# Substitutions in a minibinder against a Bacteroidota Aha1-like protein

The target is an Activator of Hsp90 ATPase homolog 1-like protein from Bacteroidota. Its site combines a largely aromatic pocket, an acidic loop and a neighboring helical surface.

Target sequence: MNDFDWTSFTKRIAIRAGIAEIYDAWTKSEELQKWFLEKATFYNSDKSLEPRVSAYAGNSYTWIWYLYEDAMNGRITAANWKDFLQFTFEGECLVDVKLSEDNGYTIVELRHHNIPTDDNSKKFIRLGCSNGWGFYLTNLKSIYEGGIDLRNKDSNLSPMINN

Starting binder, 78 residues: MPRRSSLVFENGFLFVSALKRAKAKAKTPRDRRAFRLIVRGREKGDKEAASELYDALVGRRPPLSEERLAELERRVEA

Predicted starting complex, target first:
Amino acid sequence: MNDFDWTSFTKRIAIRAGIAEIYDAWTKSEELQKWFLEKATFYNSDKSLEPRVSAYAGNSYTWIWYLYEDAMNGRITAANWKDFLQFTFEGECLVDVKLSEDNGYTIVELRHHNIPTDDNSKKFIRLGCSNGWGFYLTNLKSIYEGGIDLRNKDSNLSPMINN
Amino acid sequence: MPRRSSLVFENGFLFVSALKRAKAKAKTPRDRRAFRLIVRGREKGDKEAASELYDALVGRRPPLSEERLAELERRVEA
Repeated sequence: MNDFDWTSFTKRIAIRAGIAEIYDAWTKSEELQKWFLEKATFYNSDKSLEPRVSAYAGNSYTWIWYLYEDAMNGRITAANWKDFLQFTFEGECLVDVKLSEDNGYTIVELRHHNIPTDDNSKKFIRLGCSNGWGFYLTNLKSIYEGGIDLRNKDSNLSPMINN
Repeated sequence: MPRRSSLVFENGFLFVSALKRAKAKAKTPRDRRAFRLIVRGREKGDKEAASELYDALVGRRPPLSEERLAELERRVEA
């Protein structure tokens, strides 16, 4: 019997950095660009937020990754200015990011849920995004612990797990 | 400008966004056929065929000839 949950998954990673710093890593466009995106833009209605301003509930976003032309557009659905945010990601799916402190670490708990169960969604969202978040959370750890950016930015390389 | 395609993204990010863009561009019966082949190519793991079909449909490259479209159709349907 297989109890695999096709509708959600959770990833956890511990990062030796402050919780306020990691909250900024998820909510400020200039910080997102350090580990996750080539270009992050948040909007209040039609006006973009300044790069150092934390996004908040009701903002929309346009996110662009290195080496890919298509943008992802979505919305911030919750943000409490401390340790929790939720945003739309890949259609109607939701991503929750919950932060906590444990013995000098910030624990990032990411839950990607509300995933449809058609075959394409199982393959490309449940399985595919599970892999994608694994890599990007690892890059978040690398950047905020003083490591290197693990993303591939060389357009001459074949598709890689890191872009 | 570097060549880019969302359908080459190994970790599944942008898959839904790219398909929404392609579906919105599919106005004619020929375009809708190309859209179905993009989905089919991704299902078969032929990311290169899916990317070529996608790029032509959304205007990233020139429209495919009927001969090339038929060739890609045979490839993703095989």

The binder's N-terminal loop places F13 in the pocket, while its helices meet target D70, E90 and F124. All structures and outcomes here are computed by a model, and none has been measured. Each round alters the parent sequence, meaning the best design so far, and substitutions carry forward only if the variant improves on it. Residues belong to the binder unless marked as the target's.

## The binder's N-terminal loop and its neighbors

Round 1 combines F9->G, F13->M and L14->V, and predicted binding is weaker. In the parent, F9 and L14 rest against target W65 and Y68, while F13 lies among target F36, W65, F89, W133 and Y136. The variant has no reliable placement, plausibly because every substitution reduces hydrophobic bulk.

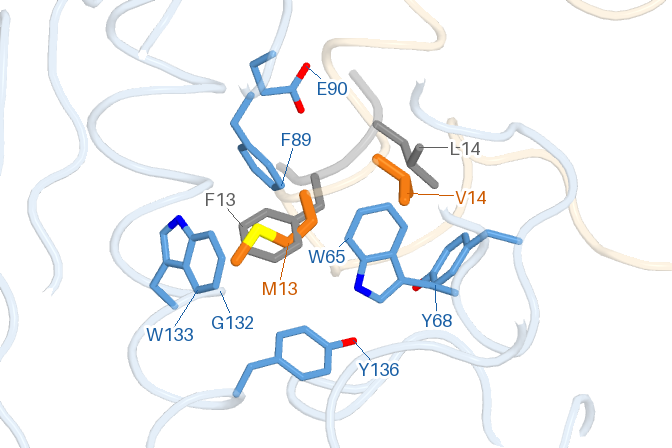
F13->M and L14->V are shown with target W65, F89 and W133, with old side chains gray, new ones orange and target residues blue. These views use one predicted model apiece and draw its polar contacts as dashes; only those that persist from model to model count as bonds in the text.

In round 2, F9->Y alone scores below the parent. Tyrosine keeps the ring that meets target W65 and Y68, yet the model cannot settle on a bound arrangement. The added hydroxyl may be hard to accommodate there.

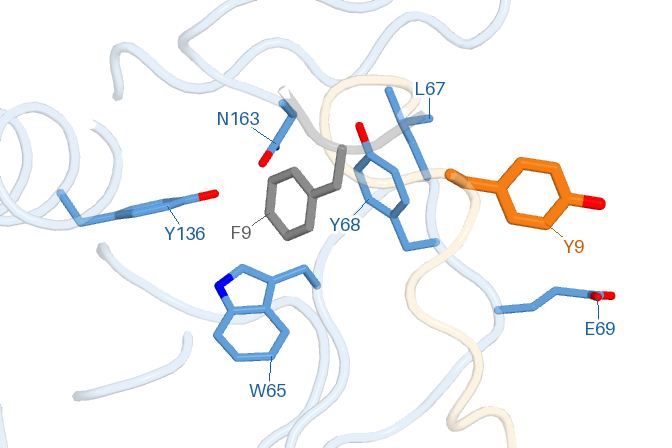
F9->Y is overlaid on the parent's pose, with target W65, L67 and Y68.

Round 3 introduces V8->E, N11->W and R60->K, making binding less likely by the model. Originally V8 touches target P159, N11 forms a backbone hydrogen bond with target C129, and R60, in a later loop, pairs with target E69. The new geometry is uncertain, though a charge beside proline or a bulky indole could each interfere.

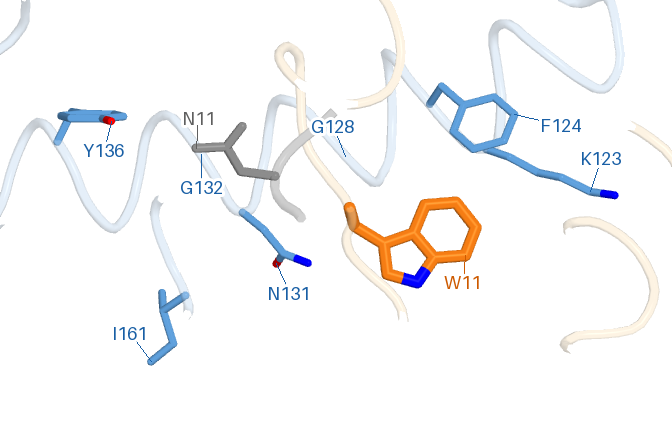
N11->W appears with target G128, G132 and Y136.

With P2->R, F15->Y and K20->E, round 4 scores below the parent. P2 has no stable contact and K20 only grazes target G91, but F15, in helix 1, lies against target N120 and F124. The variant cannot be placed reliably, and the contacts do not identify a cause.

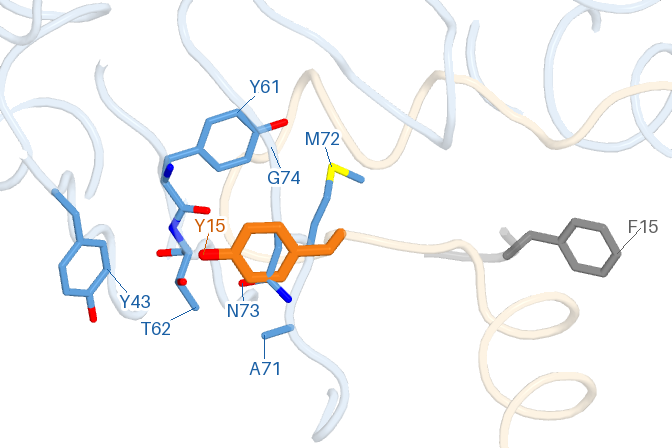
F15->Y is superimposed on the parent's pose, with target A71, M72 and N73.

Round 5 makes the single substitution R4->F, which weakens predicted binding. R4 leans on target L67, a seemingly suitable partner for phenylalanine, but no dependable complex emerges. Arginine's charge or flexibility may matter near the acidic loop.

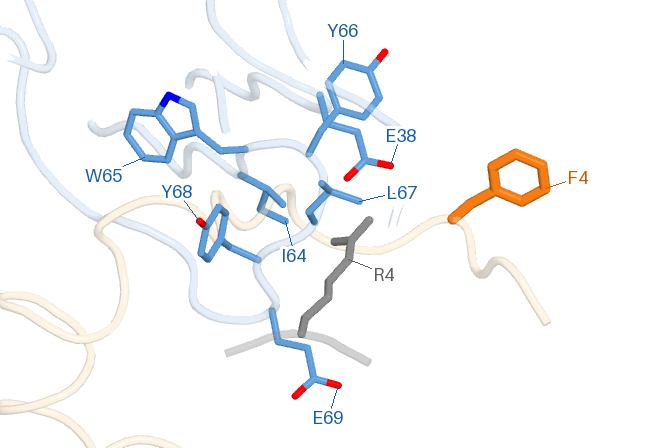
R4->F is laid onto the parent's pose, with target Y66, L67 and E69.

F9->I, N11->T and L14->K leave the round 6 design less likely to bind, by the model. Its position is unresolved. Lysine would bring charge where L14 meets target W65, Y68 and M72, although the branched residues at 9 and 11 could also distort the loop.

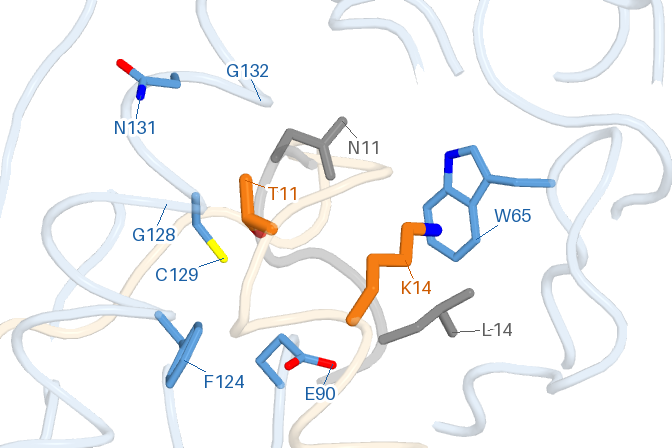
L14->K and N11->T are overlaid on the parent's pose, with target W65, E90 and C129.

In round 7, R4->V gives weaker predicted binding. No trustworthy arrangement replaces the contact with target L67. Both a small and a large hydrophobic residue have now fallen short, suggesting a preference for a long, polar side chain.

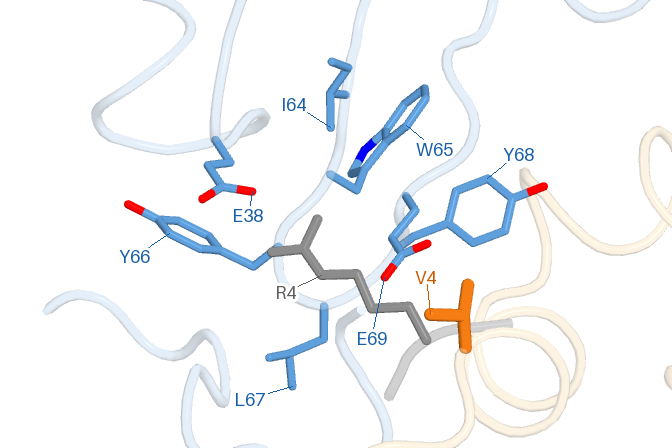
R4->V is shown with target Y66, L67 and E69.

Round 8, S6->D, scores below the parent. S6 hydrogen-bonds to target D70, and aspartate would set one carboxylate against another. Repulsion is a reasonable inference, though the variant's own contacts are undetermined.

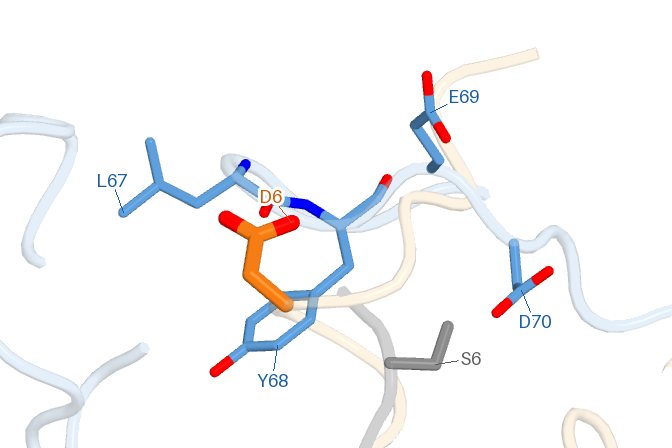
S6->D is superimposed on the parent's pose, with target E69 and D70.

Predicted binding falls with F13->D in round 9. The parent's ring sits among the pocket's aromatic residues and against target C129 and G132, whereas the variant finds no convincing fit. Aspartate probably leaves a cavity while burying a charge.

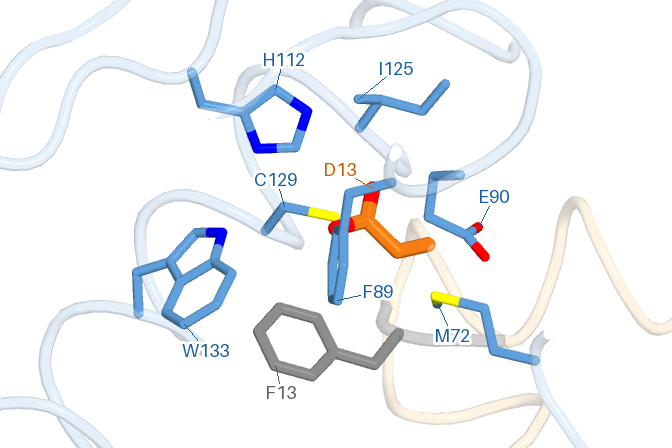
F13->D is laid onto the parent's pose, with target F89, C129 and W133.

Round 10 brings together S6->Y, N11->S and L14->Y, and the model rates binding less likely. S6 and L14 both adjoin target D70, so tyrosines at both could crowd that region. Without a settled structure, this cannot be separated from the change at 11.

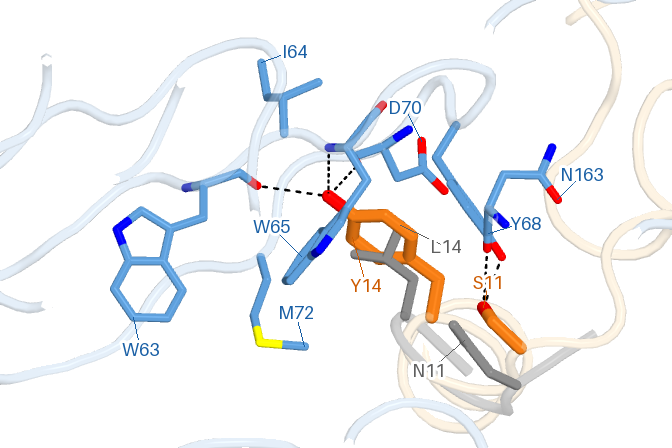
L14->Y and N11->S appear with target W65, Y68 and D70.

The round 11 variant, S6->I, V8->R and L14->I, scores below the parent. Isoleucine cannot reproduce serine's side-chain hydrogen bond to target D70, arginine adds charge near target P159, and the branching at 14 shifts. Any of these might explain why the model cannot locate the binder with confidence.

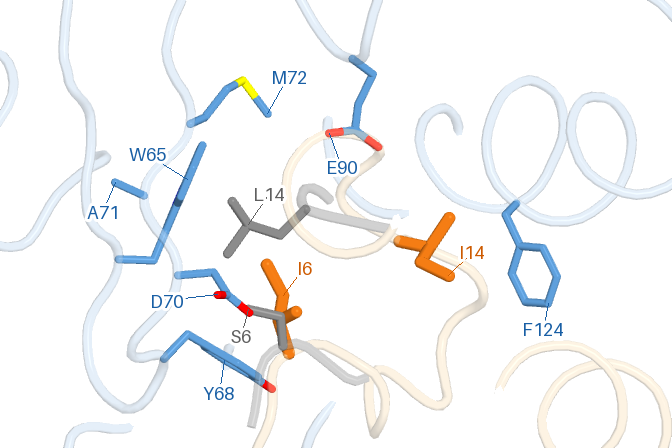
L14->I and S6->I are overlaid on the parent's pose, with target W65, D70 and M72.

## Contacts around the target's acidic residues

Round 12 applies E10->Q, Y54->D and R60->K, and predicted binding is weaker. In the parent, E10 touches target P159 and M160, Y54 in helix 3 hydrogen-bonds to target D70, and R60 forms a salt bridge with target E69. The new contacts are unknown, but D54 could be repelled by this acidic loop.

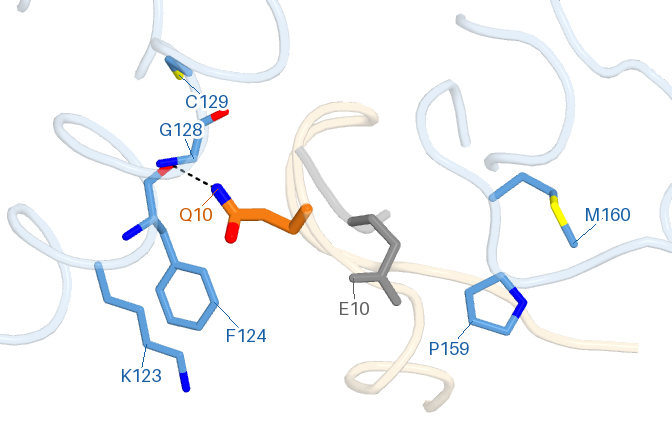
E10->Q is shown with target P159 and M160.

By the model, F9->V, L14->R and F15->T make binding less likely in round 13. These remove hydrophobic side chains that cover target W65, Y68 and F124, and may disturb the backbone hydrogen bonds from 14 and 15 to target E90. No clear binding mode remains.

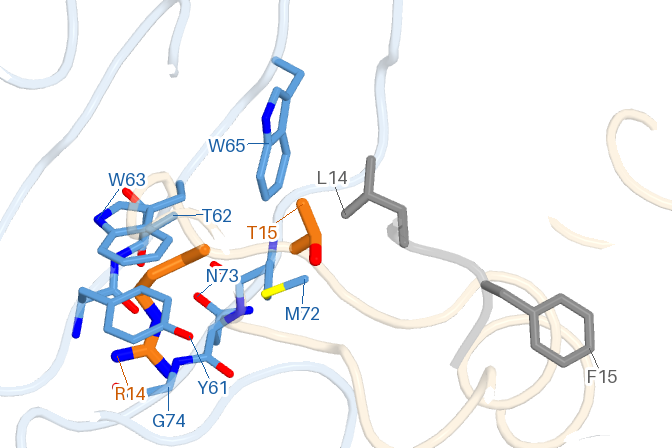
L14->R and F15->T are superimposed on the parent's pose, with target W63, W65 and M72.

Round 14 combines L14->S, R21->D and R42->L and scores below the parent. Serine shrinks the side chain facing target W65, aspartate reverses the charge that pairs with target D70, and leucine alters the helix 2 contact with target F124. The complex is uncertain, and this round cannot separate the effects.

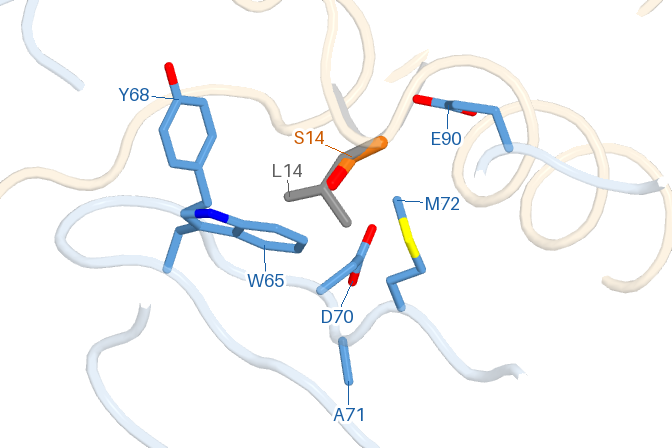
L14->S appears with target W65, Y68 and M72.

M1->R, N11->Y and R21->H weaken predicted binding in round 15. M1 has no lasting contact, so crowding by Y11 near target G132 or loss of the R21 salt bridge to target D70 seems a likelier cause. The model offers no reliable structure to confirm either.

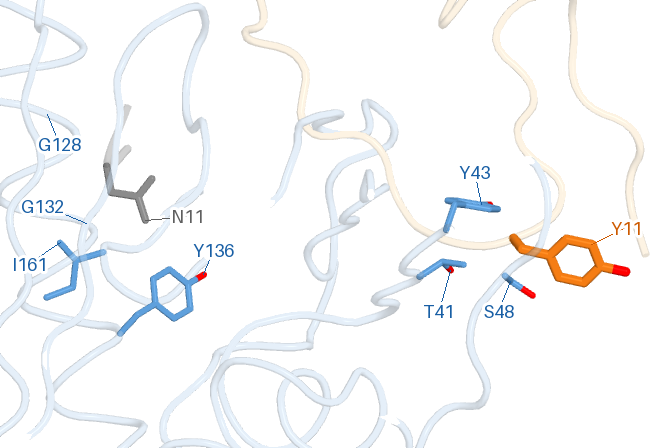
N11->Y is laid onto the parent's pose, with target G128, G132 and Y136.

## The target's helical surface and adjoining loops

Round 16 makes R42->L alone, and predicted binding is much stronger. Like arginine, leucine in helix 2 lies against target F124, but its backbone also hydrogen-bonds to target K123. Elsewhere, F15 gains contact with target I125, V16 with target G91, and K47 with target F124.

Leucine may suit the aromatic surface better while removing a positive charge near the target's lysine. The result also suggests that L14->S, R21->D or both drove the decline in round 14. This variant becomes the parent sequence.

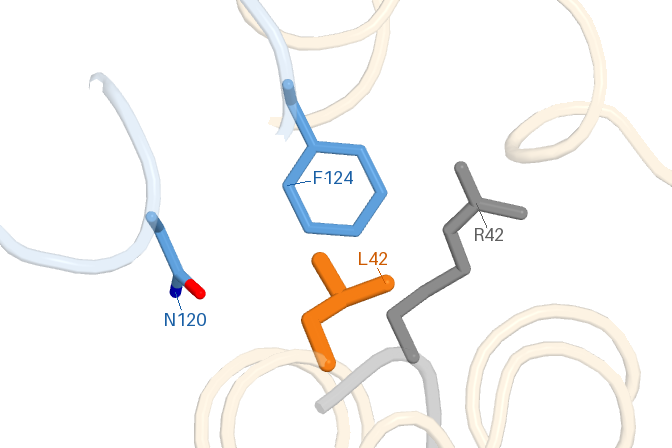
R42->L is shown with target N120 and F124.

In round 17, V8->L, F13->E and A18->S score far below the new parent. V8 and the helix 1 residue A18 only brush the target's acidic loop, whereas F13 fills the pocket. The variant lacks a credible placement, and a buried charge at 13 is the likeliest explanation given round 9, though it is not isolated here.

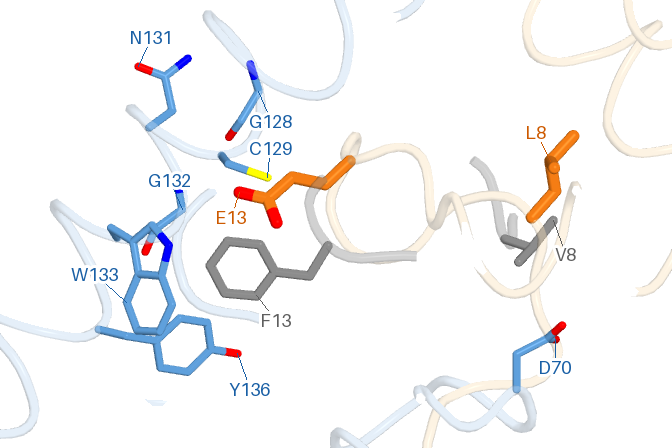
F13->E and V8->L are overlaid on the parent's pose, with target D70, W133 and Y136.

Round 18 introduces E10->S, F15->Y and K20->E, and the design scores above the parent. S10 keeps the contact with target P159 and adds hydrogen bonds to target Y68 and the backbone of target M160. Y15 retains the contacts of F15, and E20 skims target G91, where K20 has no stable contact in the parent. R4 gains a hydrogen bond to target S158, N11 gains one to target Y68, and F9 meets target F124. L14 loses contact with target D70, as does K47 with target F124.

The small serine may let the loop sit closer. F15->Y and K20->E also appear in round 4, which points toward S10, but that round has a different parent and includes P2->R, so credit cannot be assigned. All three substitutions carry forward.

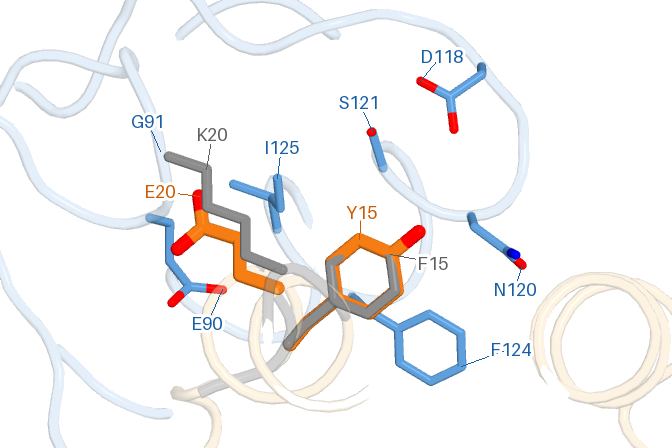
F15->Y and K20->E appear with target E90, G91, N120 and F124.

## The complete interface

The best design is the round 18 variant, carrying E10->S, F15->Y, K20->E and R42->L. It scores far above the start, and its interface is modelled with confidence.

Final sequence: MPRRSSLVFSNGFLYVSALERAKAKAKTPRDRRAFRLIVRGLEKGDKEAASELYDALVGRRPPLSEERLAELERRVEA

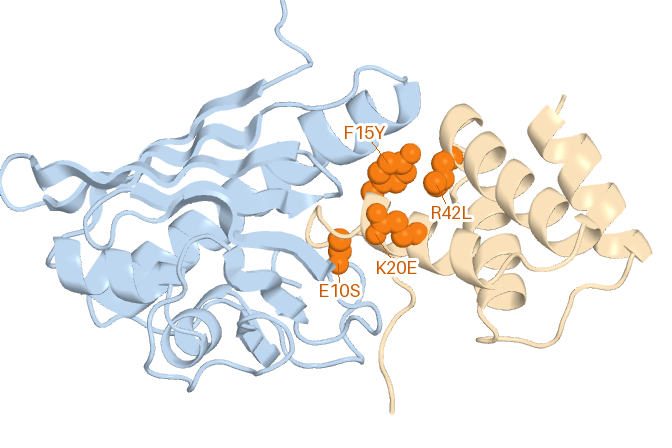
The final complex shows the target in pale blue and the binder in pale orange, with side chains that differ from the start as orange spheres.

The predictions favor a hydrophobic center, with phenylalanine at 13 in the aromatic pocket and leucine at 14 against target W65, Y68 and M72. Around target F124, they favor phenylalanine at 9, an aromatic ring at 15 and leucine at 42, the only substitution shown to help by itself. The backbone of residues 14 to 16 holds this center against target E90.

At the edges, the favored side chains are polar or positive. S6, R21, Y54 and R60 complement target E69 and D70, while R4 and S10 reach the target's C-terminal loop. Support for positions 10, 14, 15, 21, 54 and 60 is less direct, resting on contacts and combined substitutions.

The predictions argue against an acid at 6 or 13, phenylalanine or valine at 4, and tyrosine at 9, at least in the starting background. More tentatively, they discourage replacing L14 or N11, or placing negative charge opposite the target's acidic loop.